The target was an SH3-like domain-containing protein from Actinophytocola sp.

Target sequence (residues unprefixed): MTLEPGLAVRTRLHSASGHTRLPIYVRGRPGTVHALRGHFPFPDELARHGRAEPQALYCVRFLATDLWGPDAGEHRVYLDLFESYLEIEG

Starting antibody Fv (heavy chain H:, light chain L:, each numbered sequentially): VH: EVQLQQSGPELVKPGASVKISCKASGYSFAKSLMNWVKQSHGKSLEWIGDIYLPTDAISYNQKFKARATLTVDKSSSTAYMELRSLTSEDSAVYYCVKHSYDEDTDEISIVWGTGTTVTVSS VL: DIVMTQSPASLAVSLGQRATISCRASKSISYYGYNLLHWYQQKPGQPPKLLIYLGSNLASGVPVRFSGSGSGTDFTLNIHPVEEEDVATYYCQHILEYPKTFGSGTKLEIK

Predicted starting complex, target first:
Amino acid sequence: MTLEPGLAVRTRLHSASGHTRLPIYVRGRPGTVHALRGHFPFPDELARHGRAEPQALYCVRFLATDLWGPDAGEHRVYLDLFESYLEIEG
Amino acid sequence: EVQLQQSGPELVKPGASVKISCKASGYSFAKSLMNWVKQSHGKSLEWIGDIYLPTDAISYNQKFKARATLTVDKSSSTAYMELRSLTSEDSAVYYCVKHSYDEDTDEISIVWGTGTTVTVSS
Amino acid sequence: DIVMTQSPASLAVSLGQRATISCRASKSISYYGYNLLHWYQQKPGQPPKLLIYLGSNLASGVPVRFSGSGSGTDFTLNIHPVEEEDVATYYCQHILEYPKTFGSGTKLEIK
């Protein structure tokens, strides 16, 4: 499923299978899909199994206050995150 | 302990085909990535291709794609590589190589088979 | 194809000293923080054996005197202290994309 720009998402807290490249400071945080970057091999699967099917990579926008709290300022942080790192926020 | 037993040496004529078997012991075969590698003159290593058992997806090195066929028999835990239209440049030792991932320990295991010597001679 | 360049082609090291083997990729093989490179040891008359996976992780049963480091395009296998049983040829391999190419090998001897 392709996630549309503007969709509310949340990053996962943990990978069930160990190794992950989801940065610690964004784990479990709300964000907004900004854009689809394309489909690329999922790094965690490639590292584990030596092979990975392409997976959607999204640019996700985070508010600094949602990452570091109310004193963090009004700026935004953009990260490219694989679909496997994201959950749709109801 | 995982072991990969390959079929014995082959002496063949130019233009012939060879089919090499690689039998895995242990219980991880069905979740593994099976690679094939050519070793020429005891030095040069060339990746031929792989087959990913969970999805049956196959990838080939373009150098070998026209002449190589990778298959598996899941019931016997055996992988096969057929190489066709052999020339003297195909004389080498061929290895199967099993890549496994253990989700409980988060460890990678890569095990090489015993090797199969193919000699192409007129 | 990604070209993997190993150096030196051979080296001789005294027992107990450090052996350093280099592997350079023609493009970065670091991918989202993973170093997609393996090191293998091949003793004469034997199949290769995994030493180091994903740049720096020691394979099960491999002595801690083996270590891997590096990122991007430049990777190093270190053996310290070198022992008699380490006489072998060492290969690097990347797994970023197809074909999964190998380096040309580095032969280690004891002097």

All structures and binding effects were computed rather than measured.

## Mutant 1

All told, the variant combining H:Leu33 to Asn with L:Tyr31 to Lys was predicted to bind far more weakly than the starting design. In CDR-H1, H:Leu33 had rested against Gly50 and Arg51. In CDR-L1, L:Tyr31 had hydrogen-bonded to the Pro41 backbone and covered Pro41, Pro43 and Leu46, a nonpolar patch probably ill suited to lysine. The mutant could not be placed reliably, leaving its contacts unknown.

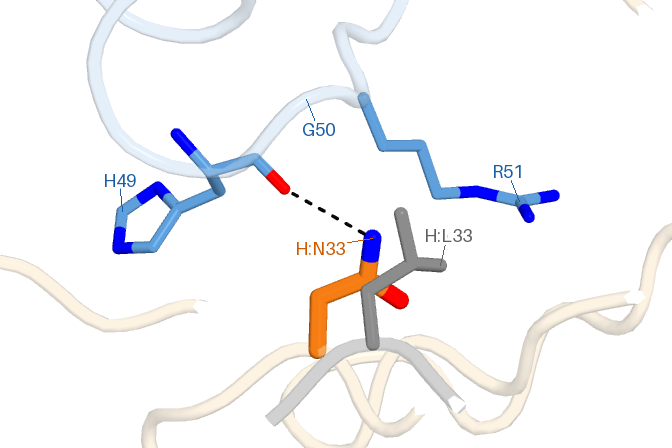
H:Leu33 to Asn near His49, Gly50 and Arg51, with the old side chain gray, the new one orange and target residues blue. The close-ups each come from a single predicted structure, whose polar contacts are dashed; a bond that most other predictions lack is treated as absent in the text.

## Mutant 2

The form carrying H:Tyr52 to Glu and L:Leu54 to Phe performed worse in the predictions than the working design. In CDR-H2, glutamate gained a salt bridge to Arg51 but gave up tyrosine's contact with His49 and approached Glu45 and Glu53, which may have repelled it. In CDR-L2, phenylalanine reached His19 as well as Ala47, while L:Tyr34 lost its hydrogen bond to Asp44.

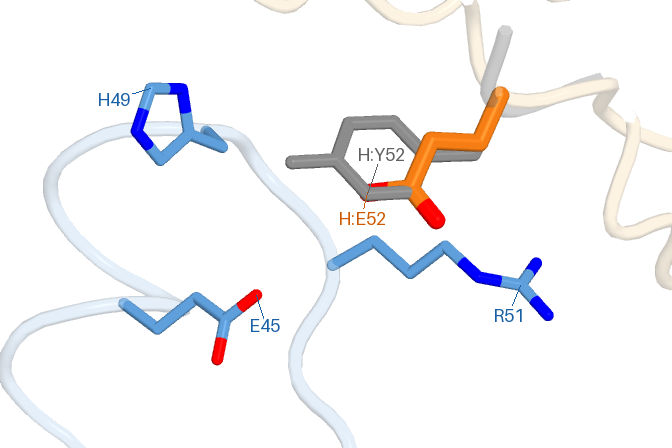
H:Tyr52 to Glu near Glu45, His49 and Arg51.

## Mutant 3

Introducing H:Ile108 to Leu and L:Tyr32 to Thr brought a decline in predicted binding. Leucine settled against Arg48 from CDR-H3, but threonine kept only Pro43 of the Arg21, Pro43 and Phe82 surface that tyrosine had covered, presumably being too short. Arg51 also lost its bonds to H:Asp50 and H:Ser59.

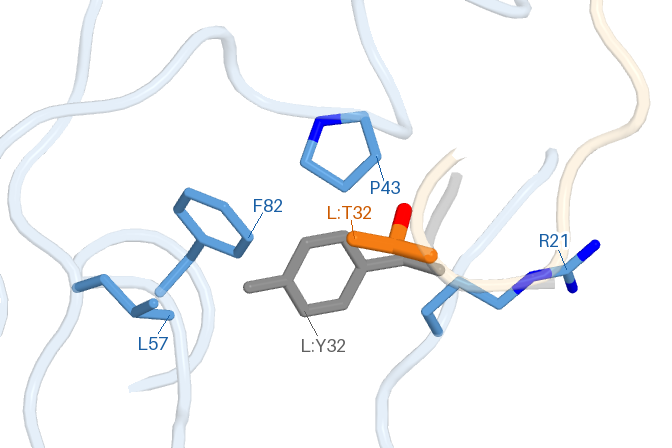
L:Tyr32 to Thr near Arg21, Pro43 and Phe82.

## Mutant 4

In the calculations, H:Leu33 to Asn with H:Ser100 to Phe appeared to boost binding, and this became the working design. H:Asn33 stayed against Gly50 and Arg51 and added a backbone-to-backbone hydrogen bond with His49, while H:Phe100 only grazed Arg48. H:Ser32 gained a bond to His49 and H:Tyr52 one to Glu45, although some contacts elsewhere lapsed. Neither mutation could be credited alone, but asparagine's acceptance here implicated the lysine in mutant 1.

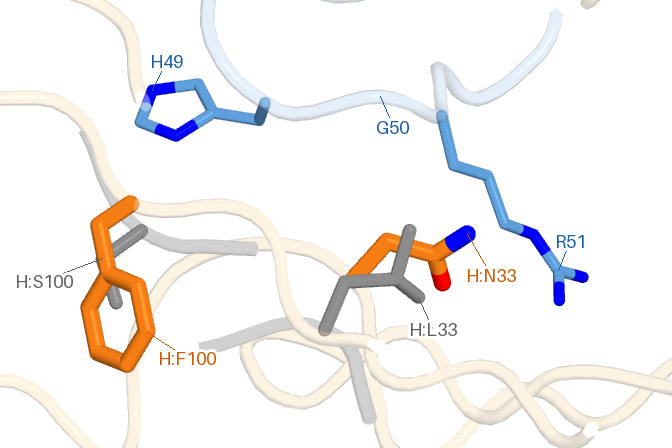
H:Leu33 to Asn and H:Ser100 to Phe, with His49, Gly50 and Arg51.

## Mutant 5

Overall, the H:Ser59 to Trp and L:Gly33 to Arg variant was expected to bind more weakly. Tryptophan gave up serine's hydrogen bond to Arg51 and scarcely reached that residue. Glycine had bonded to Arg21 through its own backbone; arginine bonded to the Arg21 backbone instead, perhaps at the cost of bringing like charges together.

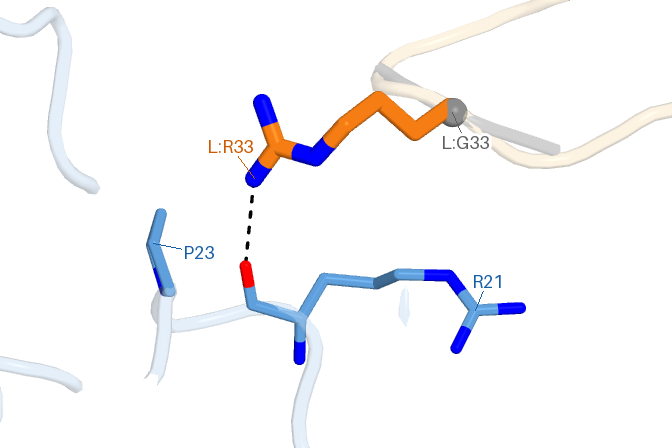
L:Gly33 to Arg near Arg21 and Pro23.

## Mutant 6

The form with H:Ser32 to Ala and H:Ile58 to Lys was predicted to perform about on a par with the working design, and was not adopted. Alanine lost serine's hydrogen bond and packing with His49, while either residue at H:58 merely brushed Arg51. The serine bond thus seemed dispensable, possibly offset by new H:Asp106 contacts with Gly18 and His19.

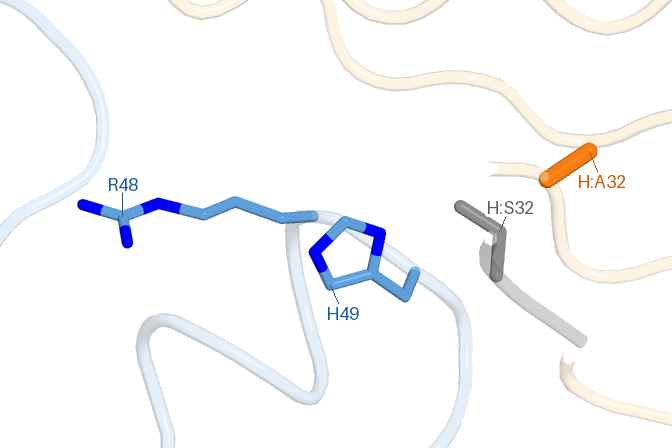
H:Ser32 to Ala near Arg48 and His49.

## Mutant 7

Introducing H:Ser59 to Lys and L:Tyr32 to Leu lowered predicted binding. Lysine lost the hydrogen bond to Arg51, an unpromising partner for another positive charge. Leucine retained Pro43 and Phe82 and made a backbone bond to Arg21, but lost tyrosine's packing against Arg21 and Tyr85 and its bond to the Asp80 backbone. Greasiness alone seemed a poor substitute for a ring and hydroxyl.

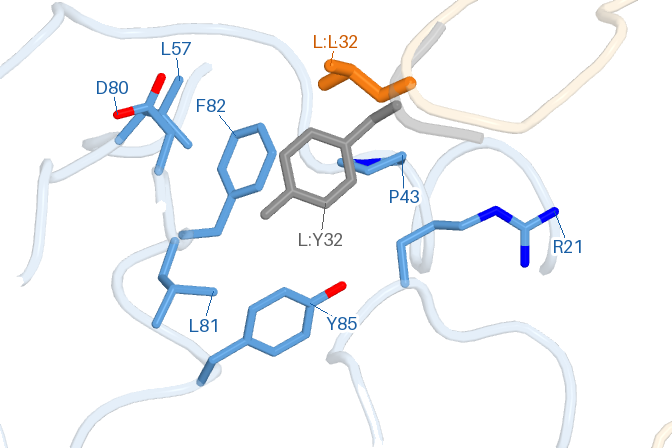
L:Tyr32 to Leu near Arg21, Pro43, Asp80, Phe82 and Tyr85.

## Mutant 8

As modelled, H:Ser59 to Thr with L:Tyr34 to Trp appeared to compromise binding. Threonine preserved the hydrogen bond to Arg51. Tryptophan kept tyrosine's packing and its bond to Asp44, but lost those to the backbone of His19 and Thr20. This suggested that the tyrosine hydroxyl suited the target loop better than an indole did.

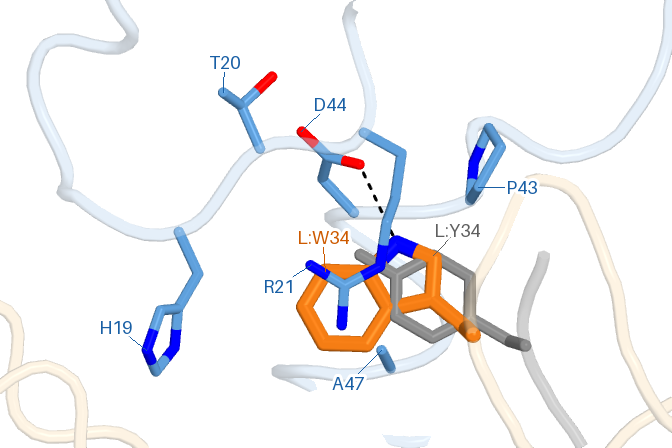
L:Tyr34 to Trp near His19, Thr20, Arg21 and Asp44.

## Mutant 9

All told, the H:Tyr101 to Leu variant was predicted to bind more strongly, and it became the working design. Tyrosine had lain against Arg48 and His49, whereas leucine touched only Arg48. H:Asn33 now packed against His49 in place of H:Ser32, and L:Leu36 regained Ala47. This mutation alone accounted for the gain, perhaps because a smaller CDR-H3 side chain let neighbouring loops settle against the target helix.

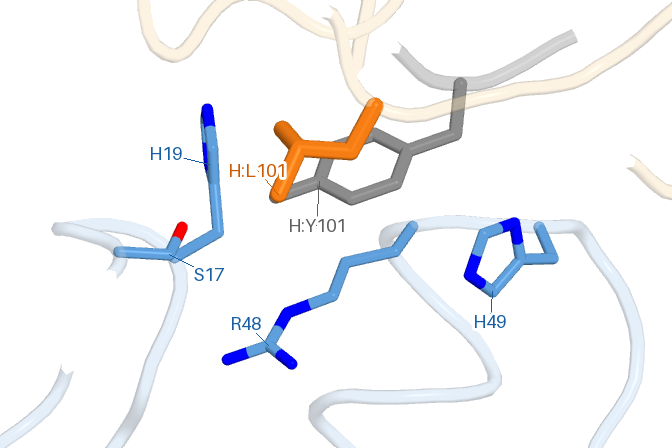
H:Tyr101 to Leu near Arg48 and His49.

## Mutant 10

The form bearing L:Leu36 to Tyr and L:Tyr53 to Ser fared worse in the predictions than the working design. At L:36, tyrosine traded Ala47 for Pro41 and Pro43, keeping Leu46 and bonding to the Pro41 backbone. At framework position L:53, a serine hydrogen bond replaced ring packing against His19. The binder shifted and H:Tyr52 lost its bond to Glu45, so the new contacts may not have repaid the disturbance.

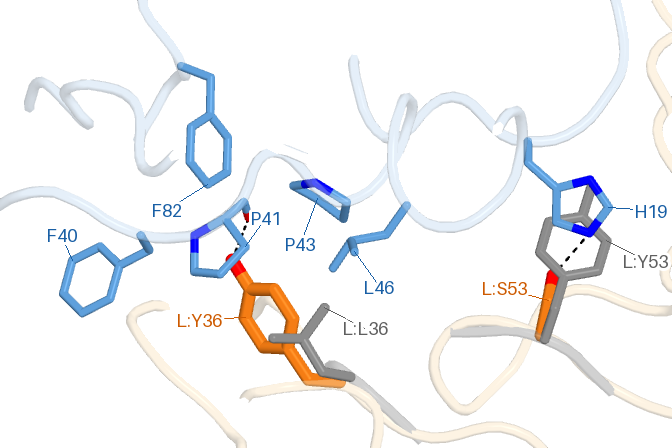
L:Leu36 to Tyr and L:Tyr53 to Ser near His19, Pro41, Pro43 and Leu46, with the old binder overlaid on the new pose.

## Mutant 11

Introducing H:Asn33 to Asp and H:Ile58 to Val produced a drop in computed binding. Aspartate moved its packing from His49 to Gly50 and Arg51, keeping a backbone bond with His49 but forming no salt bridge. Valine, like isoleucine, was marginal to the interface. Contacts with Ala47 and Arg48 lapsed elsewhere, and an unpaired charge at H:33 may have been costly.

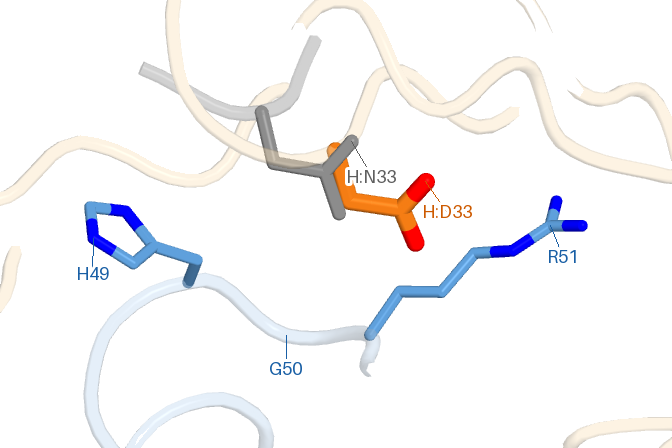
H:Asn33 to Asp near His49, Gly50 and Arg51.

## Mutant 12

In the calculations, L:Tyr31 to Val with L:Tyr34 to Phe appeared to compromise binding severely. Valine touched only Phe40, abandoning Pro41, Pro43 and Leu46. Phenylalanine, lacking a hydroxyl, lost the bonds to His19, Thr20 and Asp44, and the binder shifted position. The two tyrosines had probably anchored CDR-L1 together.

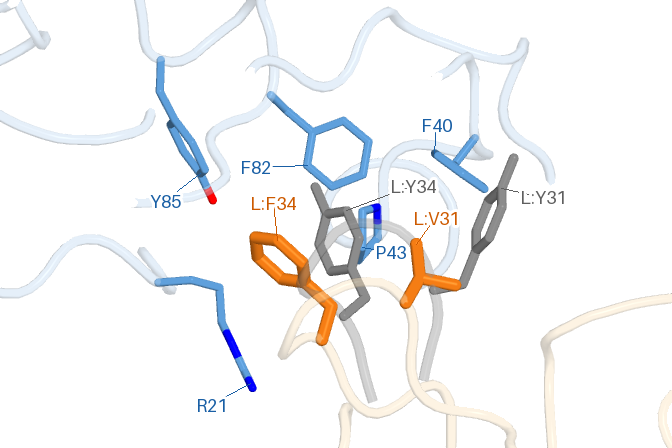
L:Tyr31 to Val and L:Tyr34 to Phe near Arg21, Phe40, Pro43 and Phe82, with the old binder overlaid on the new pose.

## Mutant 13

Taken together, H:Leu101 to Gly and L:Tyr34 to Phe gave a variant expected to bind far more weakly. Phenylalanine held the tyrosine's packing this time, yet again lacked its hydrogen bonds. Glycine gave up leucine's packing against Arg48 and may have loosened CDR-H3. The benefit of shrinking H:101 therefore seemed to have a limit, although the two effects could not be separated.

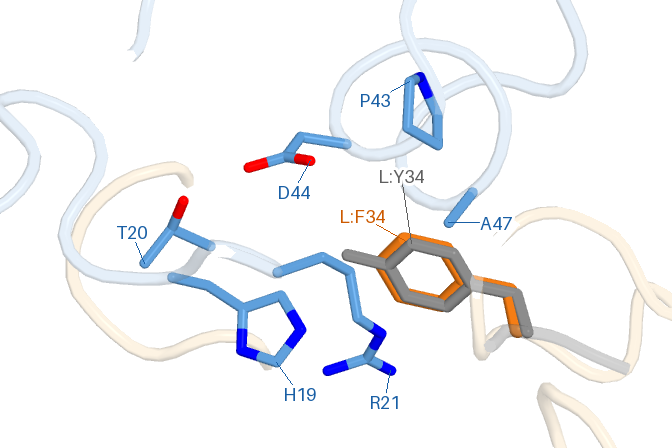
L:Tyr34 to Phe near His19, Thr20, Arg21 and Asp44.

## Mutant 14

The form with H:Asp50 to Gln and L:Tyr34 to Phe was predicted to perform worse than the working design. Neutral glutamine could not maintain the salt bridge to Arg51, which also lost its bond to H:Ser59. Phenylalanine again packed well without hydrogen bonding. Its recurrence in weaker mutants pointed to the missing hydroxyl, though it was never tested alone.

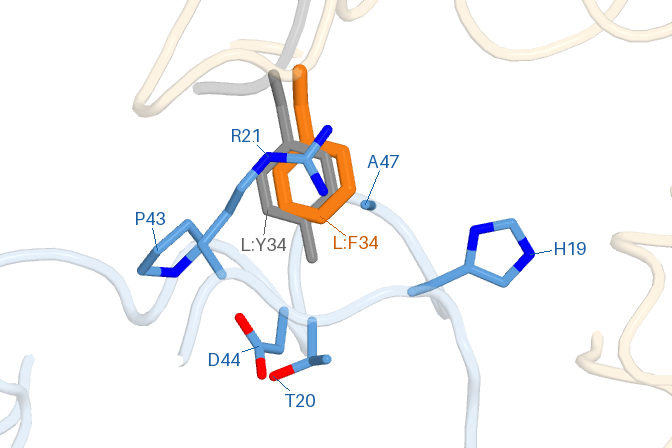
L:Tyr34 to Phe beside His19, Thr20, Asp44 and Ala47.

## Mutant 15

Introducing L:Ile29 to Val and L:Leu36 to Phe improved predicted binding, and both were carried into the working design. Neither residue at L:29 made lasting contact with the target. Phenylalanine kept Leu46 and Ala47 and added Pro43, plausibly filling the helix's nonpolar face better. Unlike the tyrosine of mutant 10, it had no hydroxyl to satisfy. H:Ala57 and H:His99 gained bonds to Arg51 and Ala47, respectively, while H:Asn33 left His49.

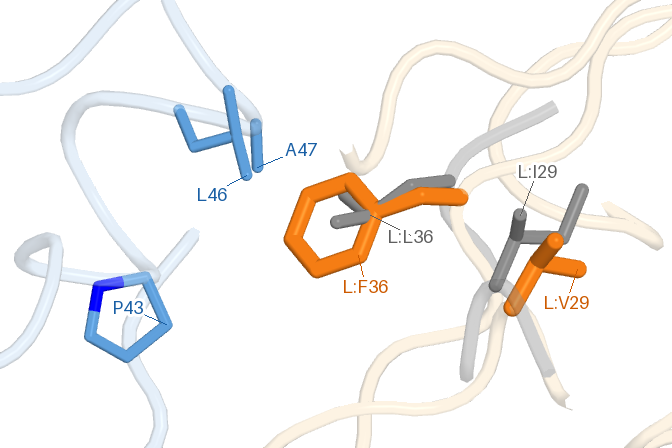
L:Leu36 to Phe and L:Ile29 to Val, with Pro43, Leu46 and Ala47.

## Mutant 16

As modelled, H:Ile108 to Asn appeared to weaken binding. Isoleucine had packed against His19, Ala47 and Arg48, whereas asparagine held no persistent contact, and nearby H:Asp106 lost Ser17. This single mutation suggested that the gap between the target's loop and helix favored a nonpolar side chain.

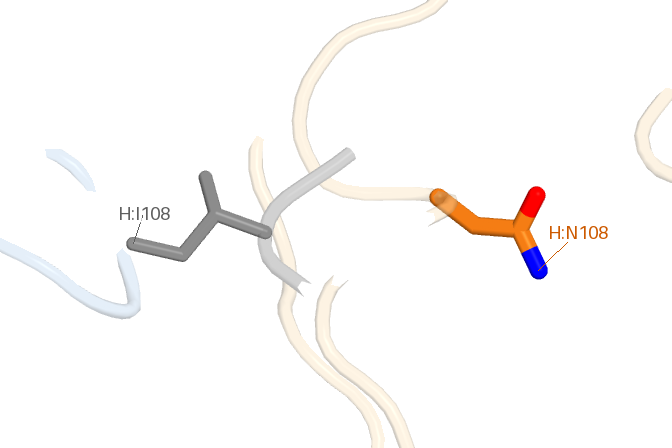
H:Ile108 to Asn, with the old binder overlaid on the new pose and no target residue close enough to draw.

## Mutant 17

All told, the H:Tyr52 to His variant was predicted to bind much as before, and tyrosine was retained. Histidine stayed against Arg51 but lost His49 and the hydrogen bond to Glu45. Those contacts apparently added little, making repulsion or the accompanying mutation a likelier cause of mutant 2's decline.

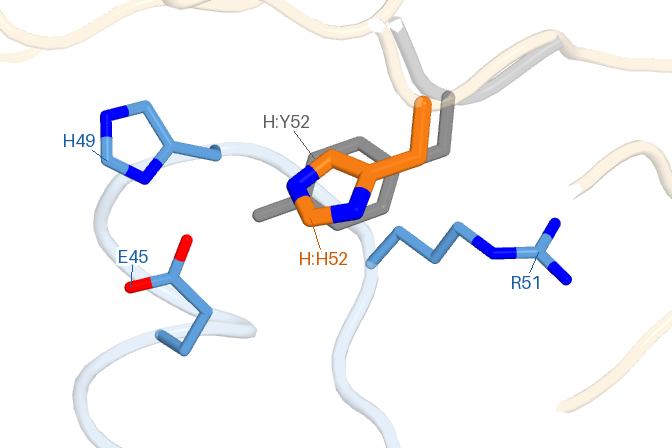
H:Tyr52 to His near Glu45, His49 and Arg51.

## Mutant 18

The form reverting H:Phe100 to Ser and L:Phe36 to Leu performed worse in the predictions than the working design. Leucine lost Pro43, and the bonds gained by H:Ala57 and H:His99 in mutant 15 disappeared although L:Val29 remained. This supported a role for L:Phe36. Both residues at H:100 only skimmed Arg48 and His49, so direct contacts did not explain any contribution there.

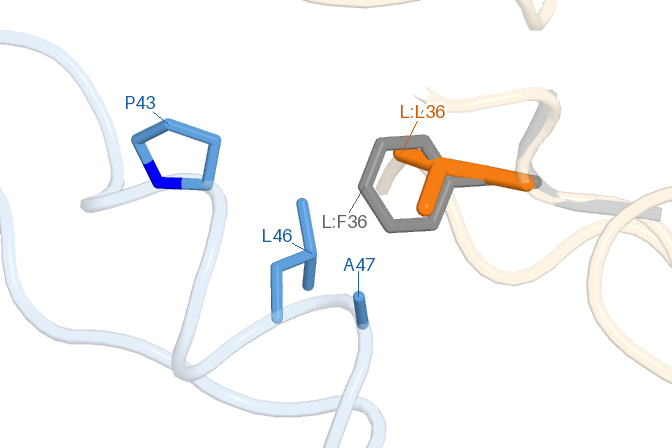
L:Phe36 to Leu near Pro43, Leu46 and Ala47.

## The final design

Mutant 15 was the best overall, with a confidently modelled interface and far better predicted binding than the start. It carried H:Leu33 to Asn, H:Ser100 to Phe, H:Tyr101 to Leu, L:Ile29 to Val and L:Leu36 to Phe.

Final sequence: VH: EVQLQQSGPELVKPGASVKISCKASGYSFAKSNMNWVKQSHGKSLEWIGDIYLPTDAISYNQKFKARATLTVDKSSSTAYMELRSLTSEDSAVYYCVKHFLDEDTDEISIVWGTGTTVTVSS VL: DIVMTQSPASLAVSLGQRATISCRASKSVSYYGYNFLHWYQQKPGQPPKLLIYLGSNLASGVPVRFSGSGSGTDFTLNIHPVEEEDVATYYCQHILEYPKTFGSGTKLEIK

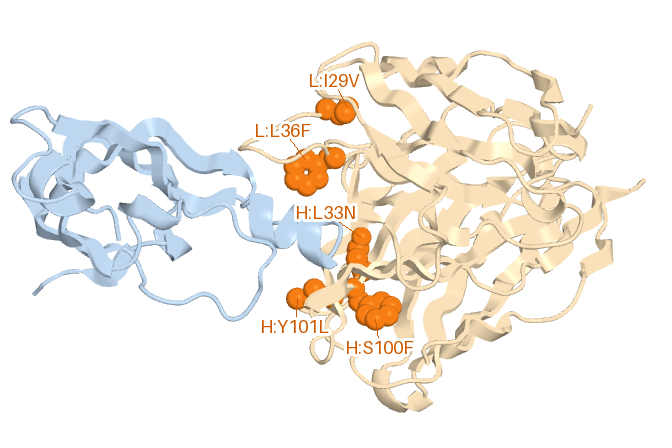
The final complex, with the target pale blue, the binder pale orange and side chains differing from the start as orange spheres.

## What the predictions favored

On the light chain, the predictions favored an aromatic CDR-L1 around Pro43. Tyrosines at L:31, L:32 and L:34 combined packing with hydrogen bonds to Pro41, Asp80 and the His19, Thr20 and Asp44 group, respectively. Phenylalanine at L:36 covered the nonpolar helix face, and glycine at L:33 lay beside Arg21.

On the heavy chain, they favored medium-sized nonpolar side chains against Arg48, with leucine at H:101 and isoleucine at H:108. Arg51 was best met by aspartate at H:50 and a small hydroxyl-bearing residue at H:59. Position H:52 accepted tyrosine or histidine, while H:32 and H:58 seemed tolerant.

The predictions discouraged replacing the CDR-L1 tyrosines, adding positive charge beside Arg21 or Arg51, placing acids at H:33 or H:52, and putting glycine at H:101 or asparagine at H:108. Most of these inferences came from paired mutations; the preferences for leucine over tyrosine at H:101 and isoleucine over asparagine at H:108 were tested alone.